# Reshaping a nanobody against an L7Ae family protein

The target is a ribosomal L7Ae/L30e/S12e/Gadd45 family protein from Eubacteriales.

Target sequence: MQKNKLLSMLGIAKRAGALSMGHDAAVNSLFSKKAEAIVLACDVSQRAERDMRILAEKHGSGVCVFRADITMEEIFLACGYKAGILAVCNPEFSKKIISLINE

Starting nanobody, numbered sequentially: QVKLQESGGGLVQPGGSLRLSCASSVPLSSLNAIGWYRQAPGKQRELVAGIVGEDDLIYADSVKGRFTISRDDAKNTVFLQMNSLTTEDTAVYYCNADESLRGVLYNYWGQGTQVTVSS

All structures and binding effects here are computed estimates, untested by experiment.

## CDR positions facing the target's helices

The first variant changes the binder's alanine 33 to isoleucine and valine 104 to alanine. Ala33 grazes target Ser8 and Ile12, and Val104 grazes target Leu77. With these substitutions, the binder is predicted to hold the target far less firmly. No reliable complex emerges to show why, and the starting design remains the reference, the design on which variants are built.

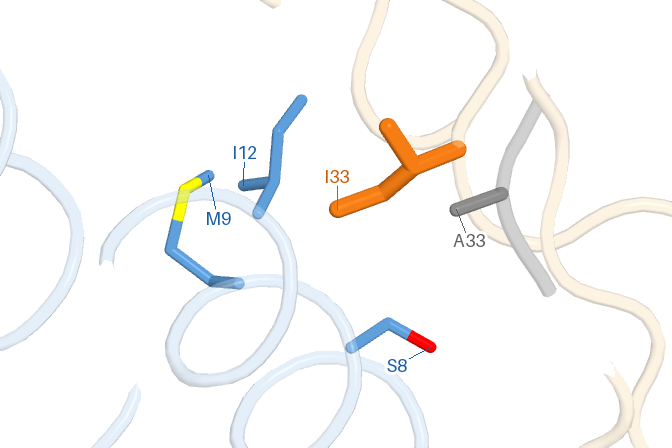
Alanine 33 to isoleucine, with the old side chain gray, the new one orange, and target Ser8, Met9 and Ile12 blue. Only one of the repeated predictions is pictured each time, with dashes for its possible hydrogen bonds; some don't hold up in repeat predictions, and the text doesn't count them.

Next come leucine 57 to glutamine and asparagine 96 to phenylalanine. Leu57 lightly touches target Glu92 and Lys96, while Asn96 brushes target Arg15. This variant is predicted to bind much less avidly than the reference. Gln57 forms a backbone hydrogen bond with target Lys96, and Phe96 meets target Ile12. Other contacts rearrange, and lost packing against target Met9 and Ala16 may outweigh the gains.

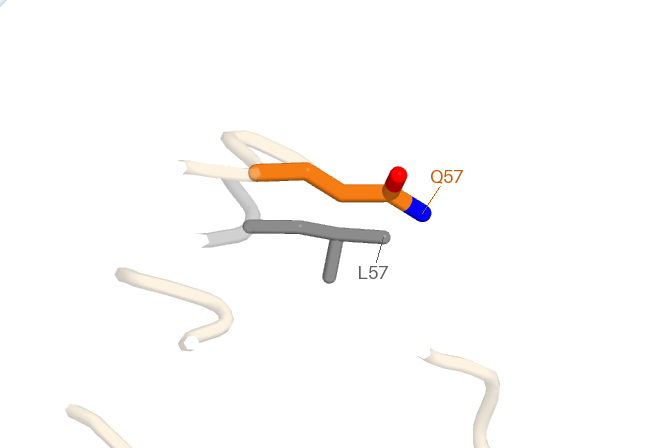
Leucine 57 to glutamine, with no target residue near enough to draw.

Aspartate 56 to glutamate lengthens a side chain that forms a salt bridge with target Lys96, and asparagine 96 to valine accompanies it near target Arg15. The pair is expected to weaken binding greatly. Glutamate keeps the charge, but the model is too uncertain to show whether the bridge survives.

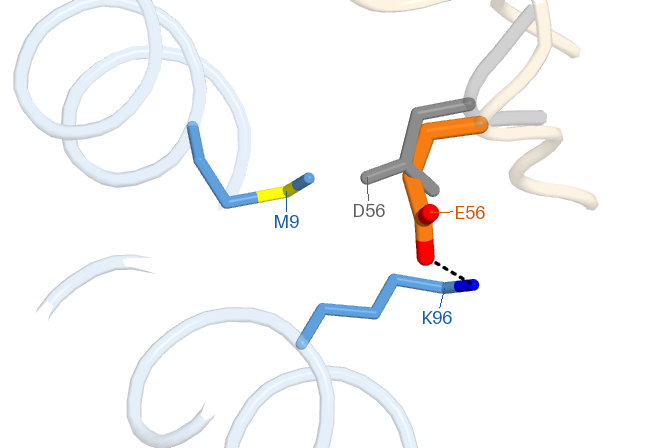
Aspartate 56 to glutamate, beside target Met9 and Lys96.

Valine 52 to leucine is paired with asparagine 107 to arginine. Val52 rests against target Lys5 and Met9, and Asn107 skims target Arg15. The modelled binder now holds the target more firmly, and this variant becomes the reference.

Leu52 keeps the same partners, while Arg107 lies against target Ala78 and hydrogen-bonds to its backbone. Binder Leu47 gains a backbone hydrogen bond with target Arg15, and binder Leu105 reaches target Asn4. These gains appear to offset several costs: target Arg15 has a like charge nearby and loses its hydrogen bond to binder Tyr37 and its salt bridge to binder Asp98. Neither substitution can be credited alone.

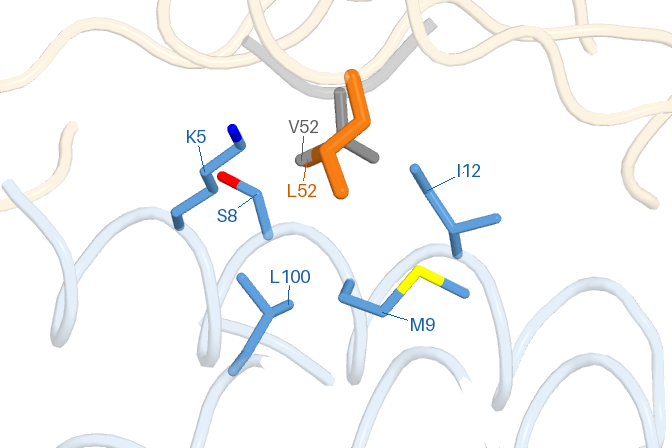
Valine 52 to leucine, among target Lys5, Met9 and Ile12.

## CDR2 and its neighbors around target Met9 and Lys96

Leucine 52 to isoleucine alters the contact with target Lys5 and Met9, while glycine 53 to arginine replaces a residue just touching that lysine. The variant is predicted to bind far less avidly than the reference. Its placement is unresolved, though charge repulsion from target Lys5 or isoleucine's branching near the backbone could contribute.

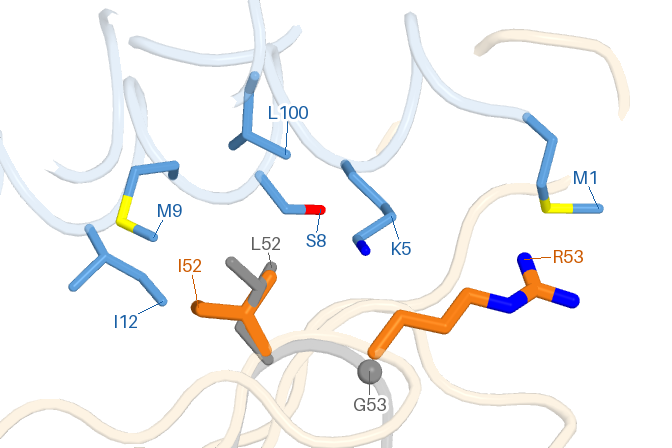
Leucine 52 to isoleucine and glycine 53 to arginine, near target Lys5 and Met9.

Isoleucine 58 to tryptophan comes with glycine 103 to glutamate. Ile58 nestles among target Met9, Ile12, Phe93 and Lys96, and the Gly103 backbone hydrogen-bonds to target Asn4. These substitutions are expected to weaken binding sharply. Trp58 still covers much of the patch, but the binder shifts, Glu103 finds no stable partner, and Leu47 loses its backbone bond to target Arg15. The bulky indole, the loss of glycine's flexibility, or both may be responsible.

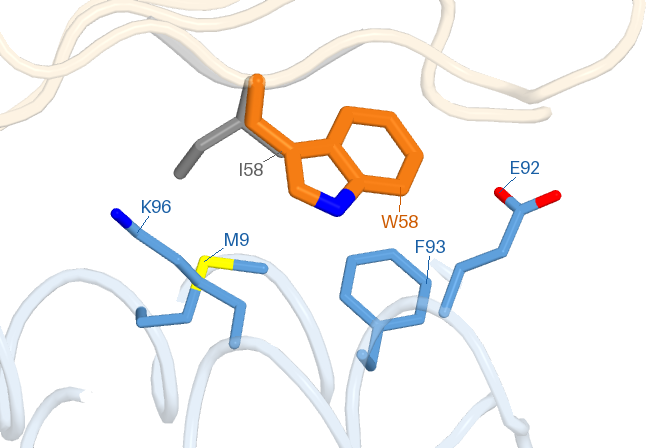
Isoleucine 58 to tryptophan against target Met9, Glu92, Phe93 and Lys96, with the old binder overlaid on the new pose.

The next variant changes asparagine 32 to aspartate and leucine 105 to isoleucine. Asn32 brushes target Met1, Asn4, Lys5 and Ser8, while Leu105 leans on target Asn4 and Leu7. The binder's predicted hold becomes much weaker. No dependable structure explains why such modest changes cost so much.

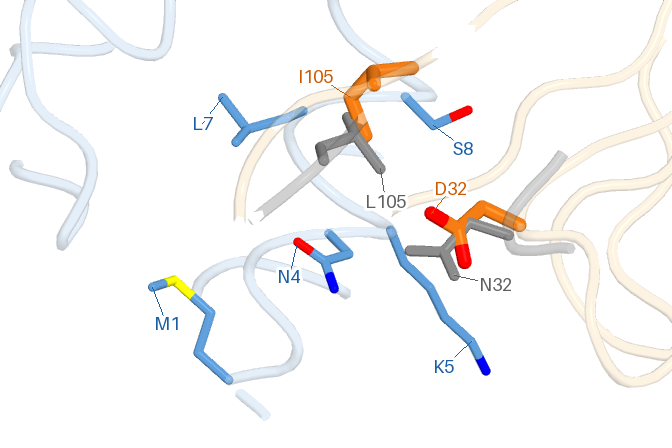
Leucine 105 to isoleucine and asparagine 32 to aspartate, around target Asn4, Lys5 and Leu7.

Leucine 52 to serine shortens the side chain against target Lys5 and Met9, and aspartate 98 to asparagine neutralizes a hydrogen-bond partner of target Ser8. This variant is expected to bind far less avidly than the reference. The complex is poorly defined, but a small polar serine would plausibly cover methionine less well than leucine does.

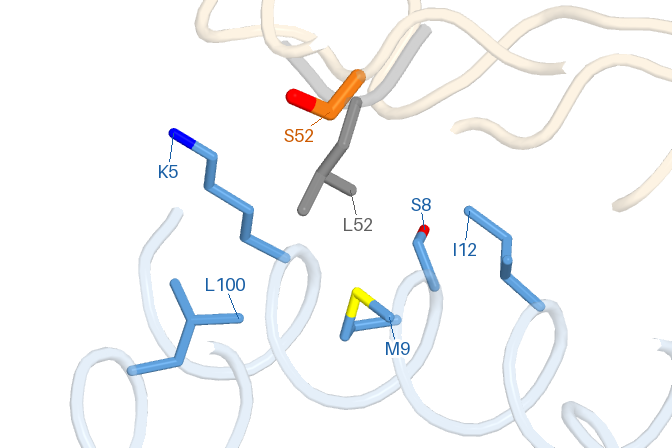
Leucine 52 to serine, overlaid on the reference pose near target Lys5 and Met9.

Glycine 53 to tryptophan adds bulk beside target Lys5, while aspartate 56 to valine replaces the salt-bridge partner of target Lys96. Together they are expected to weaken binding severely. Although the geometry is uncertain, valine cannot form that bridge, and the loop may need glycine's small size.

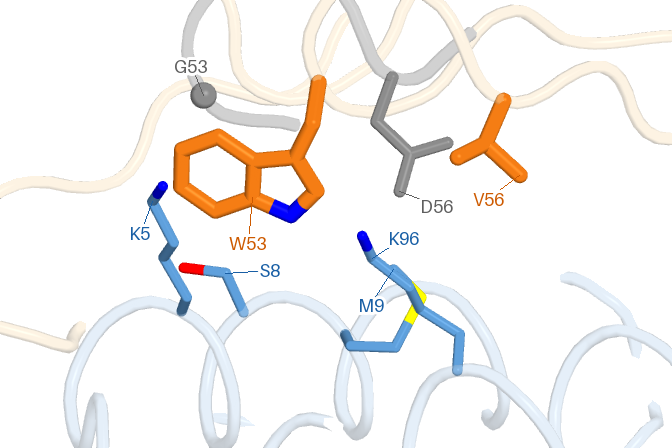
Glycine 53 to tryptophan and aspartate 56 to valine, near target Lys5, Met9 and Lys96.

Leucine 52 to isoleucine returns, now with aspartate 98 to valine. Leu52 contacts target Lys5 and Met9, and Asp98 bonds to target Ser8. The binder is predicted to grip far less firmly. It finds no convincing placement, and valine's inability to make a side-chain hydrogen bond is one possible cause.

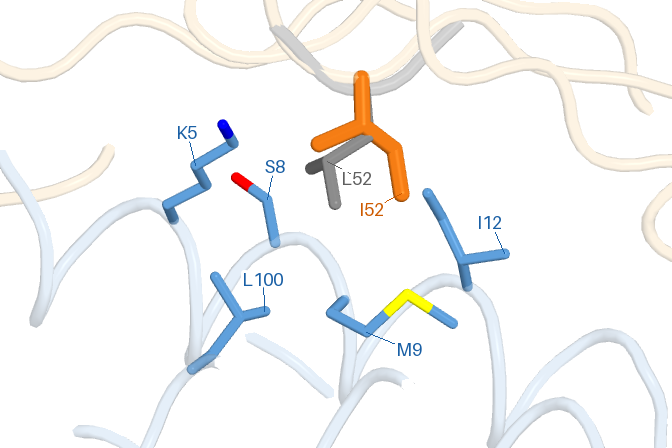
Leucine 52 to isoleucine, overlaid on the reference pose beside target Lys5, Ser8 and Met9.

## CDR1 and the other loops along the target's first helix

Alanine 33 to lysine, at a faint contact with target Ser8, joins aspartate 56 to glutamate, at the bridge to target Lys96. The variant is predicted to bind much less avidly than the reference. Without a trustworthy structure, crowding at position 33 cannot be separated from altered reach at position 56.

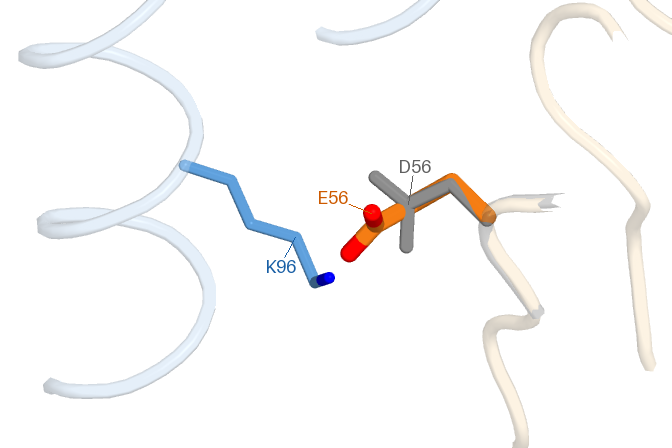
Aspartate 56 to glutamate, overlaid on the reference pose beside target Lys96.

Asparagine 32 to tryptophan is combined with arginine 107 to aspartate. Asn32 skims the target's N-terminal end, and Arg107 bonds to the backbone of target Ala78, close to target Arg15. The pair is expected to weaken binding greatly. An acid near Arg15 looks attractive, but losing arginine's reach or adding tryptophan's bulk may matter more; the model is too uncertain to say.

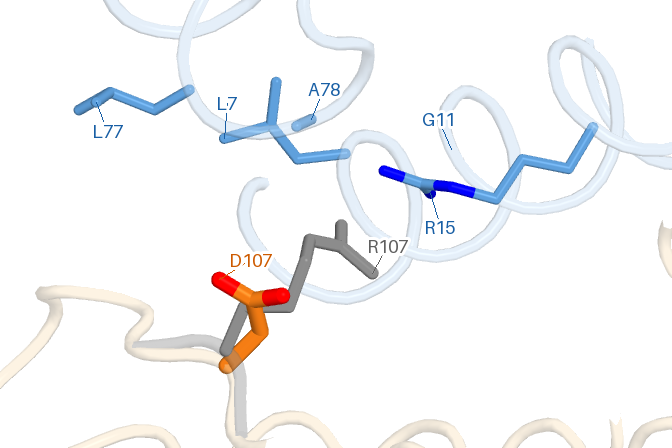
Arginine 107 to aspartate, overlaid on the reference pose near target Arg15, Leu77 and Ala78.

Asparagine 32 to aspartate revisits that light N-terminal contact, while leucine 52 to valine restores the original residue against target Lys5 and Met9. The computed hold is far weaker. Val52 keeps both partners and Asp32 stays peripheral, yet target Arg15 loses its backbone bond to binder Leu47 and its packing with binder Trp109. Binder Leu105 also leaves target Asn4, suggesting that local changes spread across the interface.

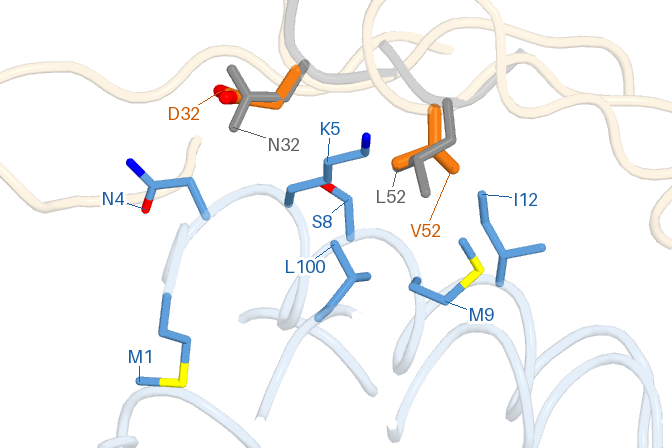
Leucine 52 to valine and asparagine 32 to aspartate, near target Asn4, Lys5, Ser8 and Met9.

Asparagine 32 to leucine comes with isoleucine 58 to phenylalanine. Asn32 grazes target Asn4 and its neighbors, and Ile58 sits against target Met9, Ile12, Phe93 and Lys96. This variant is predicted to bind more avidly than the reference and takes its place.

Leu32 settles against target Asn4. Phe58 exchanges target Ile12 for Glu92 while keeping its other partners, and binder Leu52 now reaches target Lys96, although binder Ser100 and Leu105 each lose some packing. A better nonpolar fit is the likely reason, since a flat ring can lie against methionine, phenylalanine and the carbon stems of charged residues. Each substitution's share remains unknown.

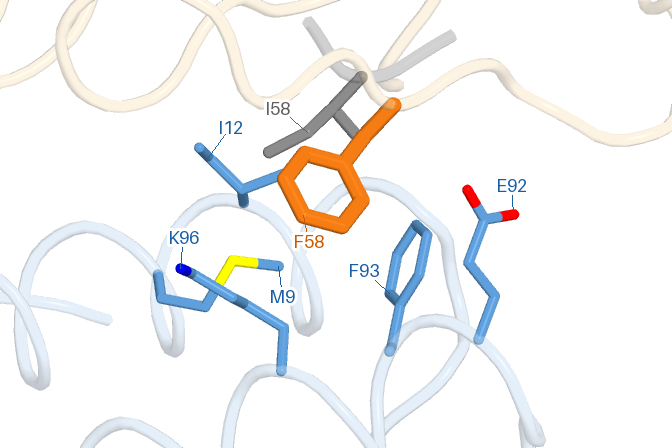
Isoleucine 58 to phenylalanine, among target Met9, Ile12, Glu92, Phe93 and Lys96.

## Polar contacts at target Ser8 and Asn4

Alanine 33 to arginine accompanies aspartate 98 to glycine. Ala33 lightly touches target Ser8 and Ile12, and Asp98 presses against that serine and hydrogen-bonds to it. These substitutions are expected to weaken binding drastically. No clear arrangement emerges, but glycine removes the bonding side chain, and arginine may not fit where alanine does.

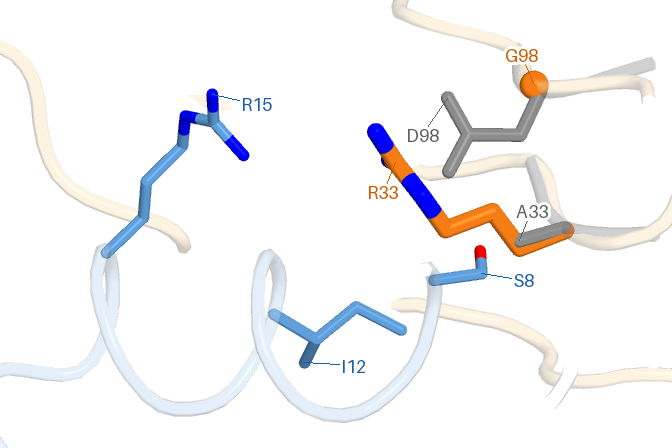
Alanine 33 to arginine and aspartate 98 to glycine, overlaid on the reference pose near target Ser8, Ile12 and Arg15.

Tyrosine 59 to histidine is paired with serine 100 to aspartate. Tyr59 brushes target Phe93, and Ser100 hydrogen-bonds to target Asn4. The modelled binder holds the target about as firmly as before, so the reference stays. His59 has no lasting contact, while Asp100 keeps the bond and adds packing on target Asn4, which probably preserves what matters here.

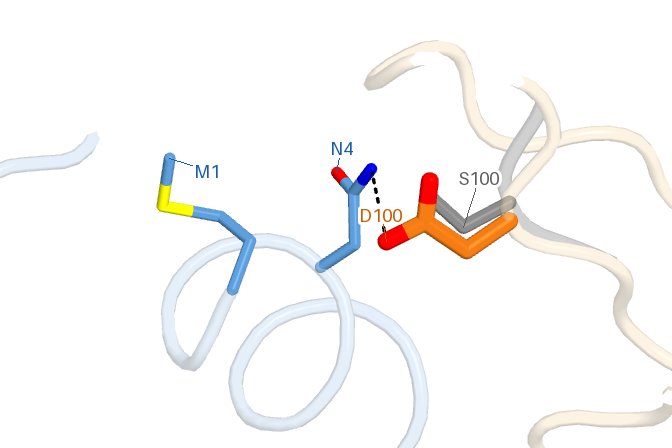
Serine 100 to aspartate, beside target Met1 and Asn4.

## The whole interface

The best design carries Leu32, Leu52, Phe58 and Arg107. Its interface is confidently modelled, and it is predicted to bind far better than the starting nanobody.

Final sequence: QVKLQESGGGLVQPGGSLRLSCASSVPLSSLLAIGWYRQAPGKQRELVAGILGEDDLFYADSVKGRFTISRDDAKNTVFLQMNSLTTEDTAVYYCNADESLRGVLYRYWGQGTQVTVSS

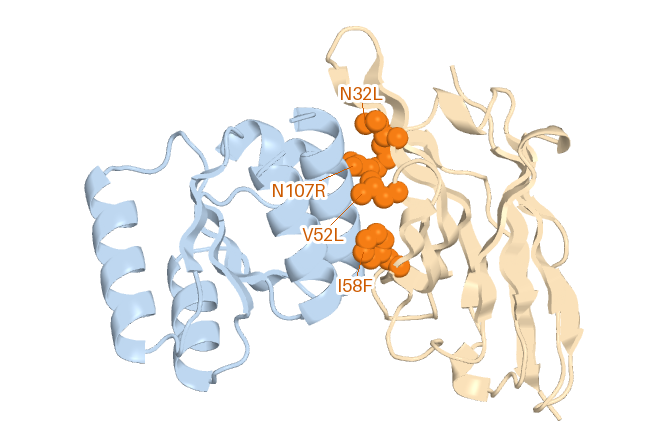
The final complex, with the target pale blue, the binder pale orange and the substituted side chains as orange spheres.

The predictions favor nonpolar cover around target Met9, Phe93 and Lys96, supplied by binder Leu52 and Phe58 and flanked by salt bridges from binder Asp56 to target Lys96 and binder Lys64 to target Glu92. The nanobody's framework contributes too: Leu47 covers target Ile12, Ala16 and Phe93, while Tyr37 and Trp109 lie against target Arg15.

They also favor binder Asp98 bonding to target Ser8, and a small hydrogen-bonding residue at position 100 that joins binder Leu32, Gly103 and Leu105 around target Asn4. At position 107, the long donor arginine reaches the backbone of target Leu77 and Ala78.

Because every substitution comes paired with another, the cautions are tentative. The predictions argue against enlarging binder Ala33 or Gly53, putting shorter or beta-branched residues at position 52, and replacing Asp56 or Asp98, even with close chemical relatives.